# Reading a nanobody interface on a DUF4242 domain, one mutation at a time

The target is a bacterial DUF4242 domain-containing protein; the sequence shown may be only one domain of it.

Target sequence: MAQDGLQTFVIERPIPGVGSFPLARKEGISRASNAAIAQMEGKVEWVHSYLTEVGTVCIYRATDEGQIADHAQLAGAPLGPITAVDRVLPD

Starting nanobody, numbered sequentially along the chain rather than by an antibody scheme: QVQLVESGGGSVQAGGSLRLSCAASGNILSIFLVGWFRQAPGKEREGVAALLTRVDSPYYADSVKGRFTVSLDNAKNTVYLQMNSLKPEDTALYYCAAMKNVPGFDWEDERYYDYWGQGTQVTVSA

Backbone model:
């Protein structure tokens, strides 16, 4: 358990072509996500997202997986597999 | 299907205020984005303001920032556009529009909006 009570999750979101979206459209995704996070009282934190031609791979910190689902509902974001991150490989 | 009905348009002197209403059929929170657009005579329709309904987060065109406020009354299934410090260049037919849910959007681009009201006229005299 992290010191702040948040765990790390990897979320896959199917959004065909998102890597090639115009900047304004990508900004729409980011704005909606950030507005949702702002209402979630620190239970969800965005780390970063990778955009591909088939969707996004998002790294989030959250108190539990249910908060990831709630965030997706508020943000209008598609939700695919949610994977809890147990460990990071040492260097 | 969403039906939208605008009201509150009218004539006002420059410097005055008007509040437009956009009443939605059904649950307003099932609508992802409500936008306000306007079209002045001889001009293309342009985005004015929009609201992410579930998170109550607004967008504004630069020309109206600080003068216009978009808000939601969930109990009445209604989005408002409060227009203050009105100028003659705000004269236009104002439309509300709704987008149900699309991953990624440009709030100013009317092509993302699926449902449209009939429009309400705002006239601002010098």
């Amino acid at each position: 358990m992290a010191q702040d009570g948040l765990q790390t999750f990897v979320i896959e979101r199917p959004i065909p072509g998102v890597g090639s979206f115009p900047l304004a459209r990508k900004e729409g995704i980011s704005r909606a996500s950030n507005a949702a996070i702002a209402q979630m009282e620190g239970k969800v934190e965005w780390v970063h997202s990778y955009l591909t031609e088939v969707g996004t791979v998002c790294i989030y910190r959250a108190t539990d997986e249910g908060q990831i689902a709630d965030h997706a509902q508020l943000a209008g974001a598609p939700l695919g597999p949610i994977t809890a991150v147990d460990r990071v490989l040492p260097d | 299907q969403v039906q939208l009905v605008e009201s509150g348009g009218g004539s006002v002197q420059a410097g005055g205020s008007l509040r437009l209403s956009c009443a939605a059929s059904g649950n307003i929170l099932s609508i992802f984005l409500v936008g306000w657009f306007r079209q002045a005579p001889g001009k293309e329709r342009e985005g004015v303001a929009a609201l992410l309904t579930r998170v109550d987060s607004p967008y504004y065109a630069d020309s109206v920032k600080g003068r216009f406020t978009v808000s939601l009354d969930n109990a009445k299934n209604t989005v408002y556009l409060q227009m203050n410090s009105l100028k003659p260049e705000d004269t236009a037919l104002y439309y509300c529009a709704a987008m149900k849910n699309v991953p990624g959007f440009d709030w100013e681009d009317e092509r993302y909006y699926d449902y449209w009201g009939q429009g309400t006229q705002v006239t601002v005299s010098a």

Everything below, structures and outcomes alike, is computed by a structure prediction model, not measured, and may not reflect real binding.

## 1. Ser57Arg

Entry — Ser57Arg, binder against the target: a predicted regression from the parent, here the starting nanobody, and a large one. Residue 57 sits in CDR2, where the parent's small, polar serine lightly touches the target's Arg31 and Ala35. With arginine there, the model no longer settles on a trustworthy placement, so no new contact can be read. A likely reason is charge: the mutation brings a second positive group close to the target's Arg31, and like charges repel. The variant is dropped, and the starting nanobody remains the parent.

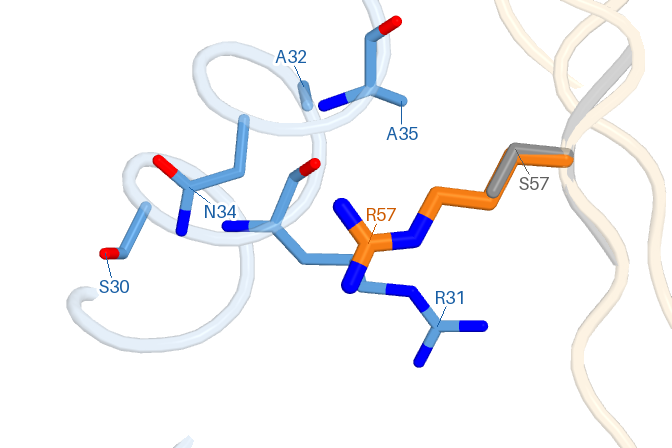
Ser57Arg laid onto the parent's pose, with the old side chain in gray, the new one in orange and target residues including Arg31 and Ala35 in blue. Throughout, dashed lines are the polar contacts of just the one model drawn; the description keeps to bonds found in a majority of the models.

## 2. Leu52Phe

The thing to know about Leu52Phe is that it is predicted to weaken the interaction with the target severely. Leu52, also in CDR2, packs against the target's Ala32, a small residue on a helix. Both side chains are hydrophobic, so greasiness alone does not separate them. Phenylalanine is bulkier, however, and may be too large for the space beside Ala32. The model cannot place the variant with confidence, so this stays an inference. Leu52 is kept.

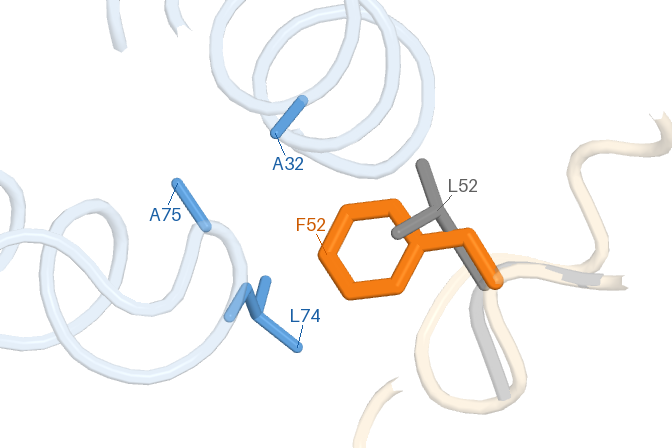
Leu52Phe in close-up, with the target's Ala32, Leu74 and Ala75.

## 3. Gly104Leu

What Gly104Leu does to predicted binding is weaken it, by a large margin. Gly104 lies in CDR3 and has no side chain; its contribution in the parent is a hydrogen bond from its own backbone to the target's Arg25. Leucine could in principle keep that bond, but it adds a branched hydrophobic group where there was none. The added bulk probably does not fit, although the model offers no reliable pose in which to check. The glycine stays.

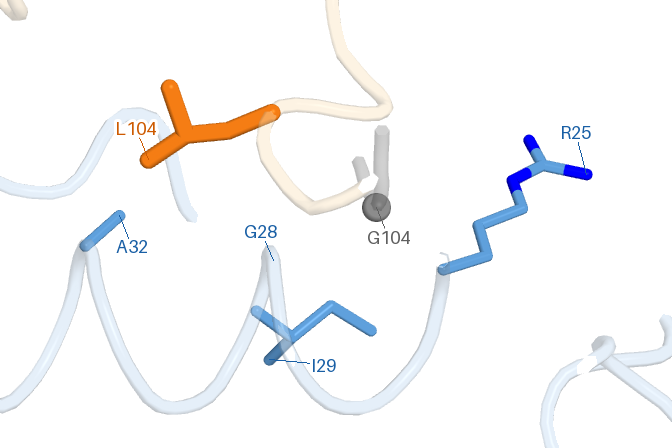
Gly104Leu laid onto the parent's pose, with the target's Arg25, Gly28, Ile29 and Ala32.

## 4. Arg111Glu

Entry — Arg111Glu, binder against the target: a predicted improvement on the parent. The contacts do not explain it. Residue 111 is in CDR3, yet neither the old arginine nor the new glutamate holds a steady contact with the target, and the variant even loses the backbone hydrogen bond from Gly104 to the target's Arg25. The mutation reverses a charge, from positive to negative, but nothing in the model shows how that helps. Arg111Glu is carried forward, and the nanobody bearing it becomes the parent.

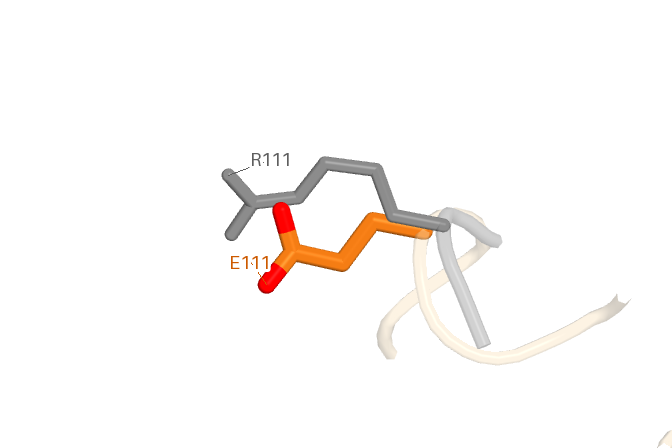
Arg111Glu in close-up, with no target residue close enough to be drawn.

## 5. Tyr59Arg

The thing to know about Tyr59Arg is that it is expected to weaken the interaction with the target, again by a wide margin. In the parent, Tyr59 of CDR2 lays its aromatic side chain against the target's Arg31. Replacing it with arginine sets one positive charge beside another, and repulsion is the simplest explanation. The same reasoning suited Ser57Arg, which also brought an arginine near Arg31. Here too the model finds no dependable placement. Tyr59 is retained.

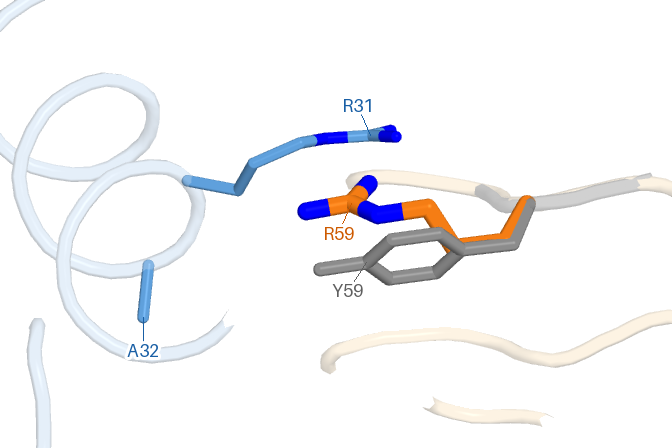
Tyr59Arg laid onto the parent's pose, with the target's Arg31 and Ala32.

## 6. Tyr112Ile

What Tyr112Ile does to binding, as modelled, is weaken it, clearly but not drastically. Tyr112 belongs to CDR3 and packs against the target's Arg25. Isoleucine makes no steady contact with the target at all. It is smaller than tyrosine and has no aromatic ring, so it probably cannot cover the long arginine side chain in the same way. The parent keeps its tyrosine.

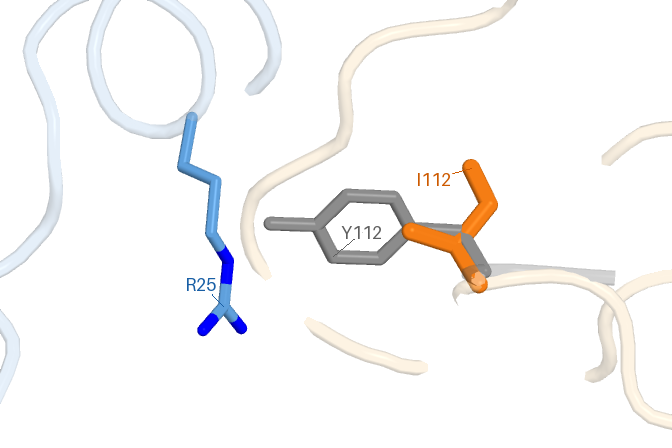
Tyr112Ile in close-up, with the target's Arg25.

## 7. Ser57Leu

Entry — Ser57Leu, binder against the target: a predicted regression from the parent, of moderate size. This variant returns to CDR2 position 57 with a hydrophobic residue instead of a charged one. Locally it looks like a gain, because the serine only grazes the target's Ala35 while the leucine packs against it. Elsewhere, though, the binder's Phe32 stops packing on the target's Ala32. The new contact may come at the expense of the old one, which is a reminder to read the whole interface and not just the mutated residue. Serine remains at 57.

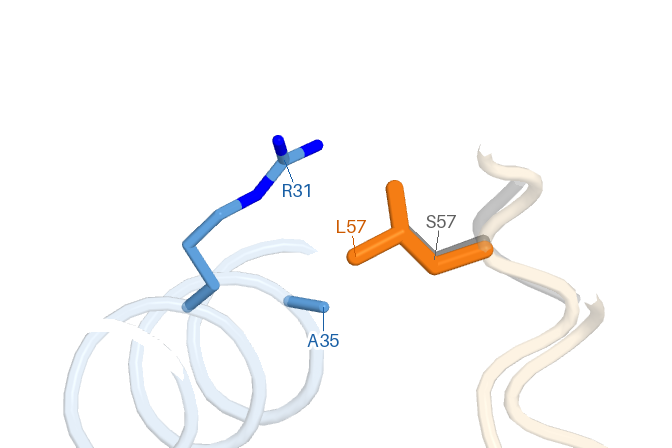
Ser57Leu in close-up, with the target's Arg31 and Ala35.

## 8. Gly104His

The thing to know about Gly104His is that it is predicted to weaken the interaction with the target greatly. In the current parent, Gly104 has only light contact with the target's Arg25 and Ile29. With histidine, the nanobody takes up a different pose, and residue 104 now skims the target's Leu79 and Gly80. Histidine is polar where leucine was greasy, yet both fare badly here, which suggests that having a sizeable side chain matters more than its character. The glycine is kept.

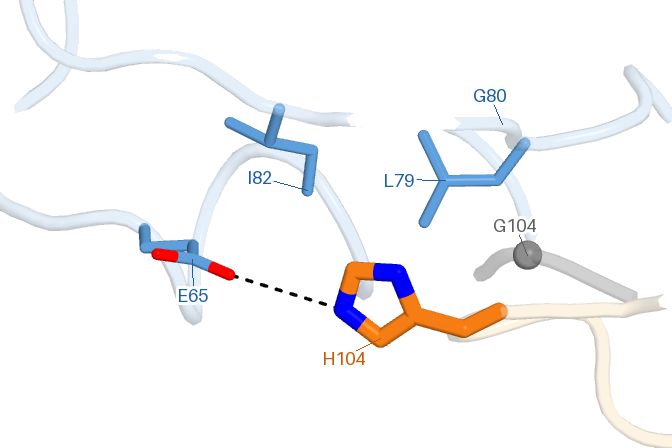
Gly104His in its new pose, with the old binder laid onto it and the target's Glu65, Leu79, Gly80 and Ile82.

## 9. Phe32Asn and Asp56Gly

What Phe32Asn and Asp56Gly together do to predicted binding is weaken it, by a clear margin. Phe32, in CDR1, packs on the target's Ala32, Ala75 and Gly76. Asparagine only brushes Ala75 and Gly76 and loses Ala32; a smaller, polar side chain is a poor match for such a nonpolar surface. In CDR2, Asp56 lightly touches the target's Gln39, and Gly56 does the same. The visible loss is therefore at 32, but the mutations were made together and the blame cannot be divided. Neither is kept.

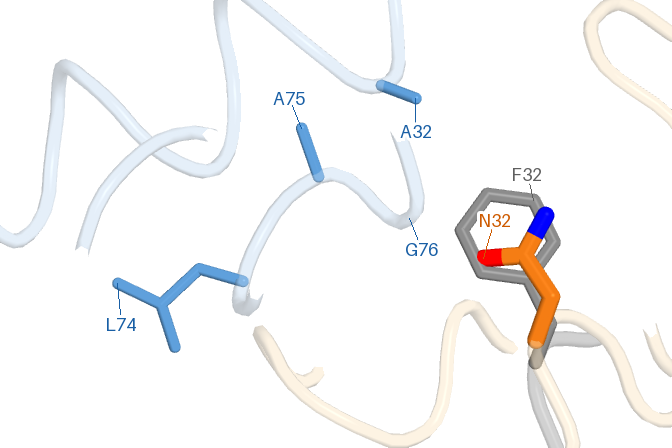
Phe32Asn in close-up, with the target's Ala32, Leu74, Ala75 and Gly76.

## 10. Phe32Glu and Tyr112Ala

Entry — Phe32Glu with Tyr112Ala, binder against the target: a large predicted regression from the parent. Glutamate at 32 loses the packing on the target's Ala32, Ala75 and Gly76, and alanine at 112 loses the packing on Arg25. The side chain of the binder's Arg54 also gives up its hydrogen bond to the backbone of the target's Gln73. A charged group suits a nonpolar patch poorly, and alanine is too small to replace tyrosine's reach. Tyr112Ile showed that changing Tyr112 can be costly by itself, but how much each mutation contributes here is unknown. Both are discarded.

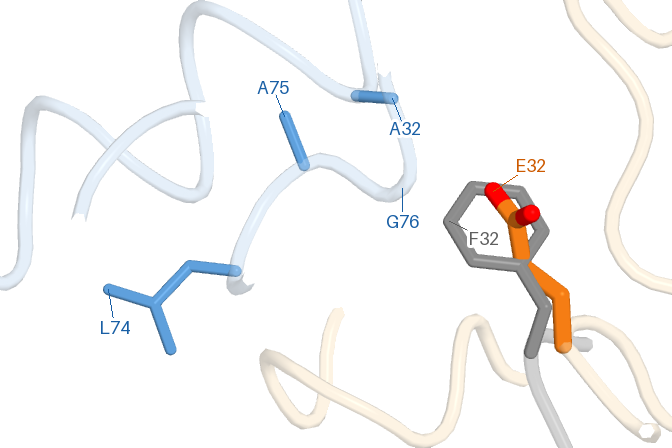
Phe32Glu in close-up, with the target's Ala32, Leu74, Ala75 and Gly76.

## 11. Val102Pro and Pro103Phe

The thing to know about Val102Pro and Pro103Phe is that, as a pair, they are predicted to weaken the interaction with the target by a large margin. Both residues are in CDR3. Val102 packs on the target's Gly76, which Pro102 merely grazes. Pro103 packs on Ile15 and Pro78 and makes a backbone hydrogen bond to Arg25; Phe103 keeps the bond and the packing on Pro78 but loses Ile15. Gly104 even regains its backbone hydrogen bond to Arg25. These modest exchanges do not fully account for so large a drop, and the two mutations cannot be separated. The parent is unchanged.

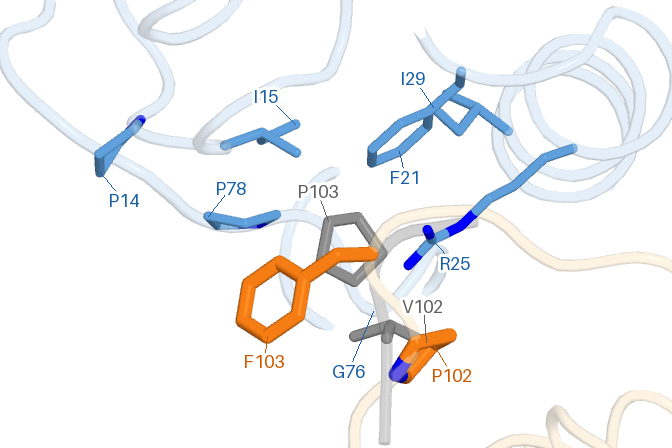
Val102Pro and Pro103Phe in close-up, with target residues including Ile15, Arg25, Gly76 and Pro78.

## 12. Tyr59His and Phe105Leu

What Tyr59His and Phe105Leu do to binding, by prediction, is weaken it heavily. In the parent, Tyr59 packs on the target's Arg31, and Phe105, in CDR3, packs on Gly28. Neither replacement can be placed with confidence, so there are no new contacts to compare. Both new side chains are smaller than the ones they replace, which may leave the target less well covered. Which mutation does the greater harm cannot be told from this pair. Both original residues stay.

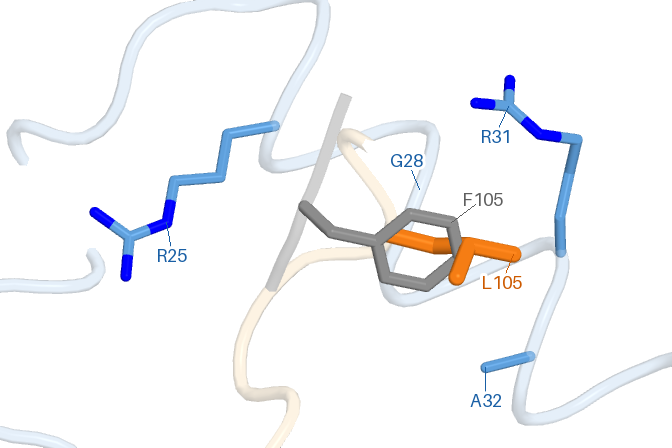
Phe105Leu in close-up, with the target's Arg25, Gly28, Arg31 and Ala32.

## 13. Pro58Asp and Gly104Gln

Entry — Pro58Asp with Gly104Gln, binder against the target: a predicted regression from the parent, and a large one. Pro58, in CDR2, only skims the target's Arg31, whereas Asp58 forms a backbone hydrogen bond to it. Gln104 trades light contact with Arg25 and Ile29 for light contact with Pro16. Meanwhile the pose shifts: Phe32 no longer packs on Ala32, Val55 loses its backbone hydrogen bond to Gln39, and Pro103 leaves Ile15. The bulk added at 104 may be involved, as it may be with leucine and histidine, but this pair does not isolate it. Neither mutation is kept.

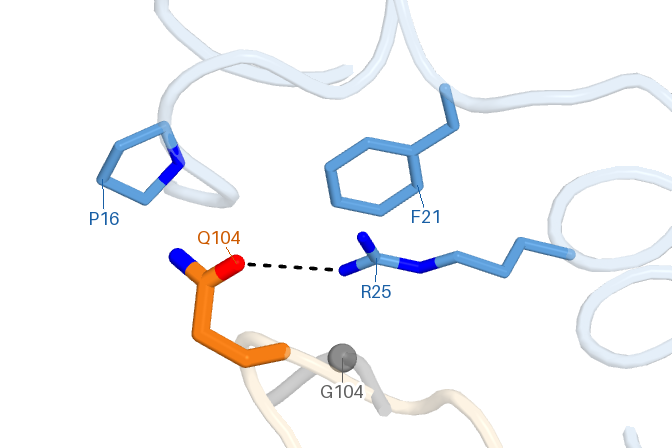
Gly104Gln in its new pose, with the old binder laid onto it and the target's Pro16, Phe21 and Arg25.

## 14. Arg54Trp and Tyr112His

The thing to know about Arg54Trp and Tyr112His is that together they are predicted to weaken the interaction with the target greatly. The side chain of Arg54, in CDR2, hydrogen-bonds to the backbone of the target's Gln73 and also packs on Leu74. Tyr112 packs on Arg25. Tryptophan is large and mostly hydrophobic, so it may not replace arginine's polar role, while histidine is smaller than tyrosine. The model gives no reliable position for either, and their effects remain entangled. Arg54 and Tyr112 are retained.

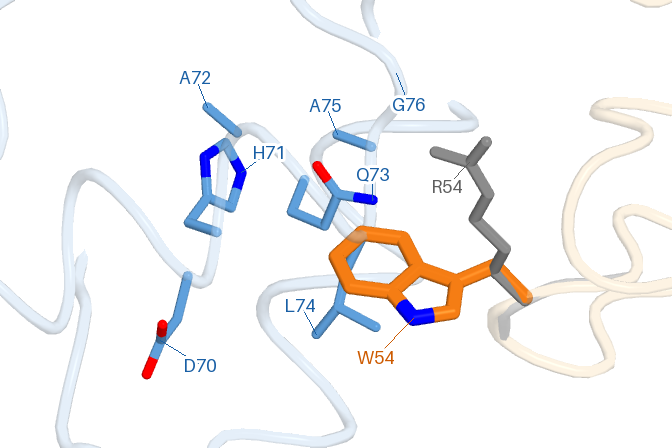
Arg54Trp laid onto the parent's pose, with target residues including Gln73, Leu74 and Ala75.

## 15. Arg54Tyr and Asp106Asn

What Arg54Tyr and Asp106Asn do to predicted binding is weaken it, once more by a large margin. Arg54 has the same double role as before, at Gln73 and Leu74, and Asp106, in CDR3, packs on the target's Ala24. Tyrosine can hydrogen-bond, but it lacks arginine's positive charge and flexible length. Asparagine is close to aspartate in size but is uncharged. With no trustworthy pose, the model cannot show which loss matters. The parent goes on unaltered.

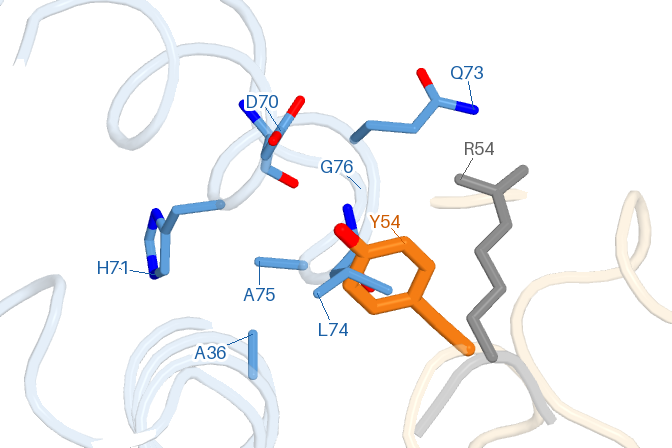
Arg54Tyr laid onto the parent's pose, with target residues including Ala36, Gln73 and Leu74.

## 16. Leu29Phe

Entry — Leu29Phe, binder against the target: a predicted improvement on the parent. Residue 29 is in CDR1, and neither leucine nor phenylalanine makes a steady contact with the target. The contacts therefore leave the gain unexplained. An indirect effect through the nanobody's own loops is possible, but nothing here demonstrates it. Leu29Phe is carried forward, so the parent now holds it alongside Arg111Glu.

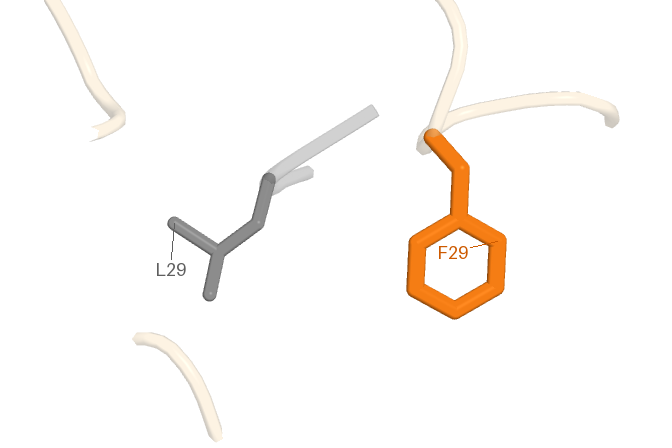
Leu29Phe in its new pose, with the old binder laid onto it and no target residue close enough to be drawn.

## 17. Phe105Leu

The thing to know about Phe105Leu is that it is predicted to weaken the interaction with the target severely. This is the CDR3 mutation seen earlier beside Tyr59His, now on its own and in the newer parent. Phe105 packs on the target's Gly28; leucine, smaller and without a ring, cannot be confidently placed. The loss of aromatic surface is a plausible cause. The single mutation is enough for a large predicted drop, though that does not clear Tyr59His of a share in the earlier one. Phe105 stays.

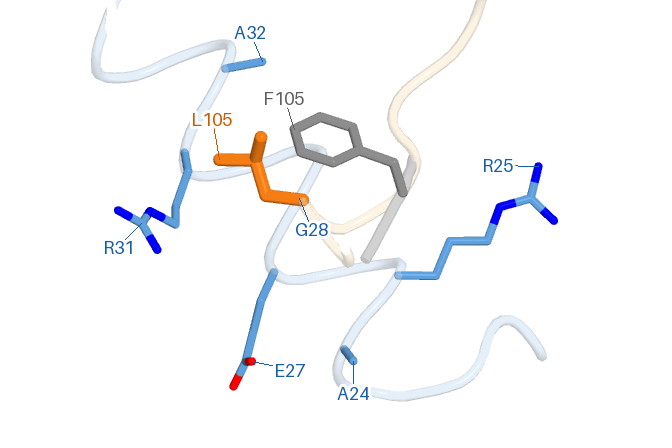
Phe105Leu laid onto the parent's pose, with target residues including Arg25, Gly28 and Arg31.

## 18. Phe32Leu and Tyr59Met

What Phe32Leu and Tyr59Met together do to predicted binding is strengthen it. At first sight position 32 loses ground: Phe32 packs on the target's Ala32, Ala75 and Gly76, while Leu32 only grazes the last two. At 59, methionine still packs on Arg31, and the neighboring Leu52 now packs there as well. Methionine is uncharged and flexible, so it can plausibly lie along Arg31 without the repulsion expected of an arginine. The pair cannot be split, so neither mutation earns the credit alone. Both are carried forward.

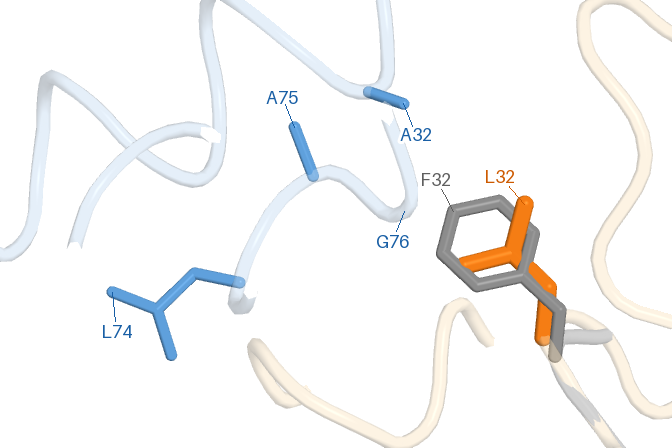
Phe32Leu in close-up, with the target's Ala32, Leu74, Ala75 and Gly76.

## The final design

The last variant is the overall best. It carries Leu29Phe, Phe32Leu, Tyr59Met and Arg111Glu, and is predicted to be far better than the starting nanobody, with a confidently modelled interface.

Final nanobody: QVQLVESGGGSVQAGGSLRLSCAASGNIFSILLVGWFRQAPGKEREGVAALLTRVDSPMYADSVKGRFTVSLDNAKNTVYLQMNSLKPEDTALYYCAAMKNVPGFDWEDEEYYDYWGQGTQVTVSA

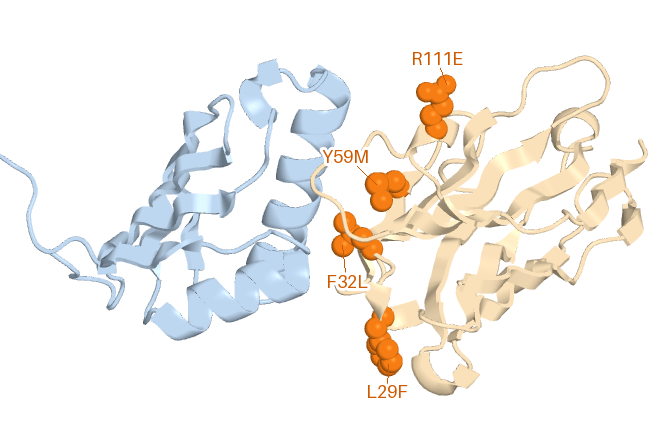
The whole final complex, with the target in pale blue, the binder in pale orange and the side chains that differ from the start as orange spheres.

## What this target wants from a binder

The predictions favor a mostly nonpolar surface laid over the target's helices, with a few well-placed hydrogen bonds. In CDR2, Leu52 rests on Arg31 and Ala32, and the bulkier phenylalanine is disfavored there. Val55 packs on Ala35, Ala36, Gln39 and Leu74 and adds a backbone hydrogen bond to Gln39; it was never mutated, so its importance is inferred from contacts alone. Arg54 appears to need a long, polar side chain that reaches the backbone of Gln73, although both of its replacements were tested with a partner.

Around the target's Arg31, the predictions favor uncharged side chains and disfavor added arginines. Methionine does well at 59, if only as half of a pair, and a small serine is preferred at 57. In CDR1, position 32 seems to want a hydrophobic residue: asparagine and glutamate fared badly and leucine well, but always in company.

In CDR3, Phe105 and Tyr112 call for large aromatic side chains, against Gly28 and Arg25 respectively. Pro103 covers Ile15 and Pro78 while its backbone bonds to Arg25, and Asp106 sits on Ala24; the evidence for keeping either comes only from paired mutations. Position 104 is best left as glycine, since every side chain tried there was predicted to do much worse, one of them alongside another mutation. Finally, Phe29 and Glu111 are favored without touching the target steadily, so residues outside the contact surface also deserve testing.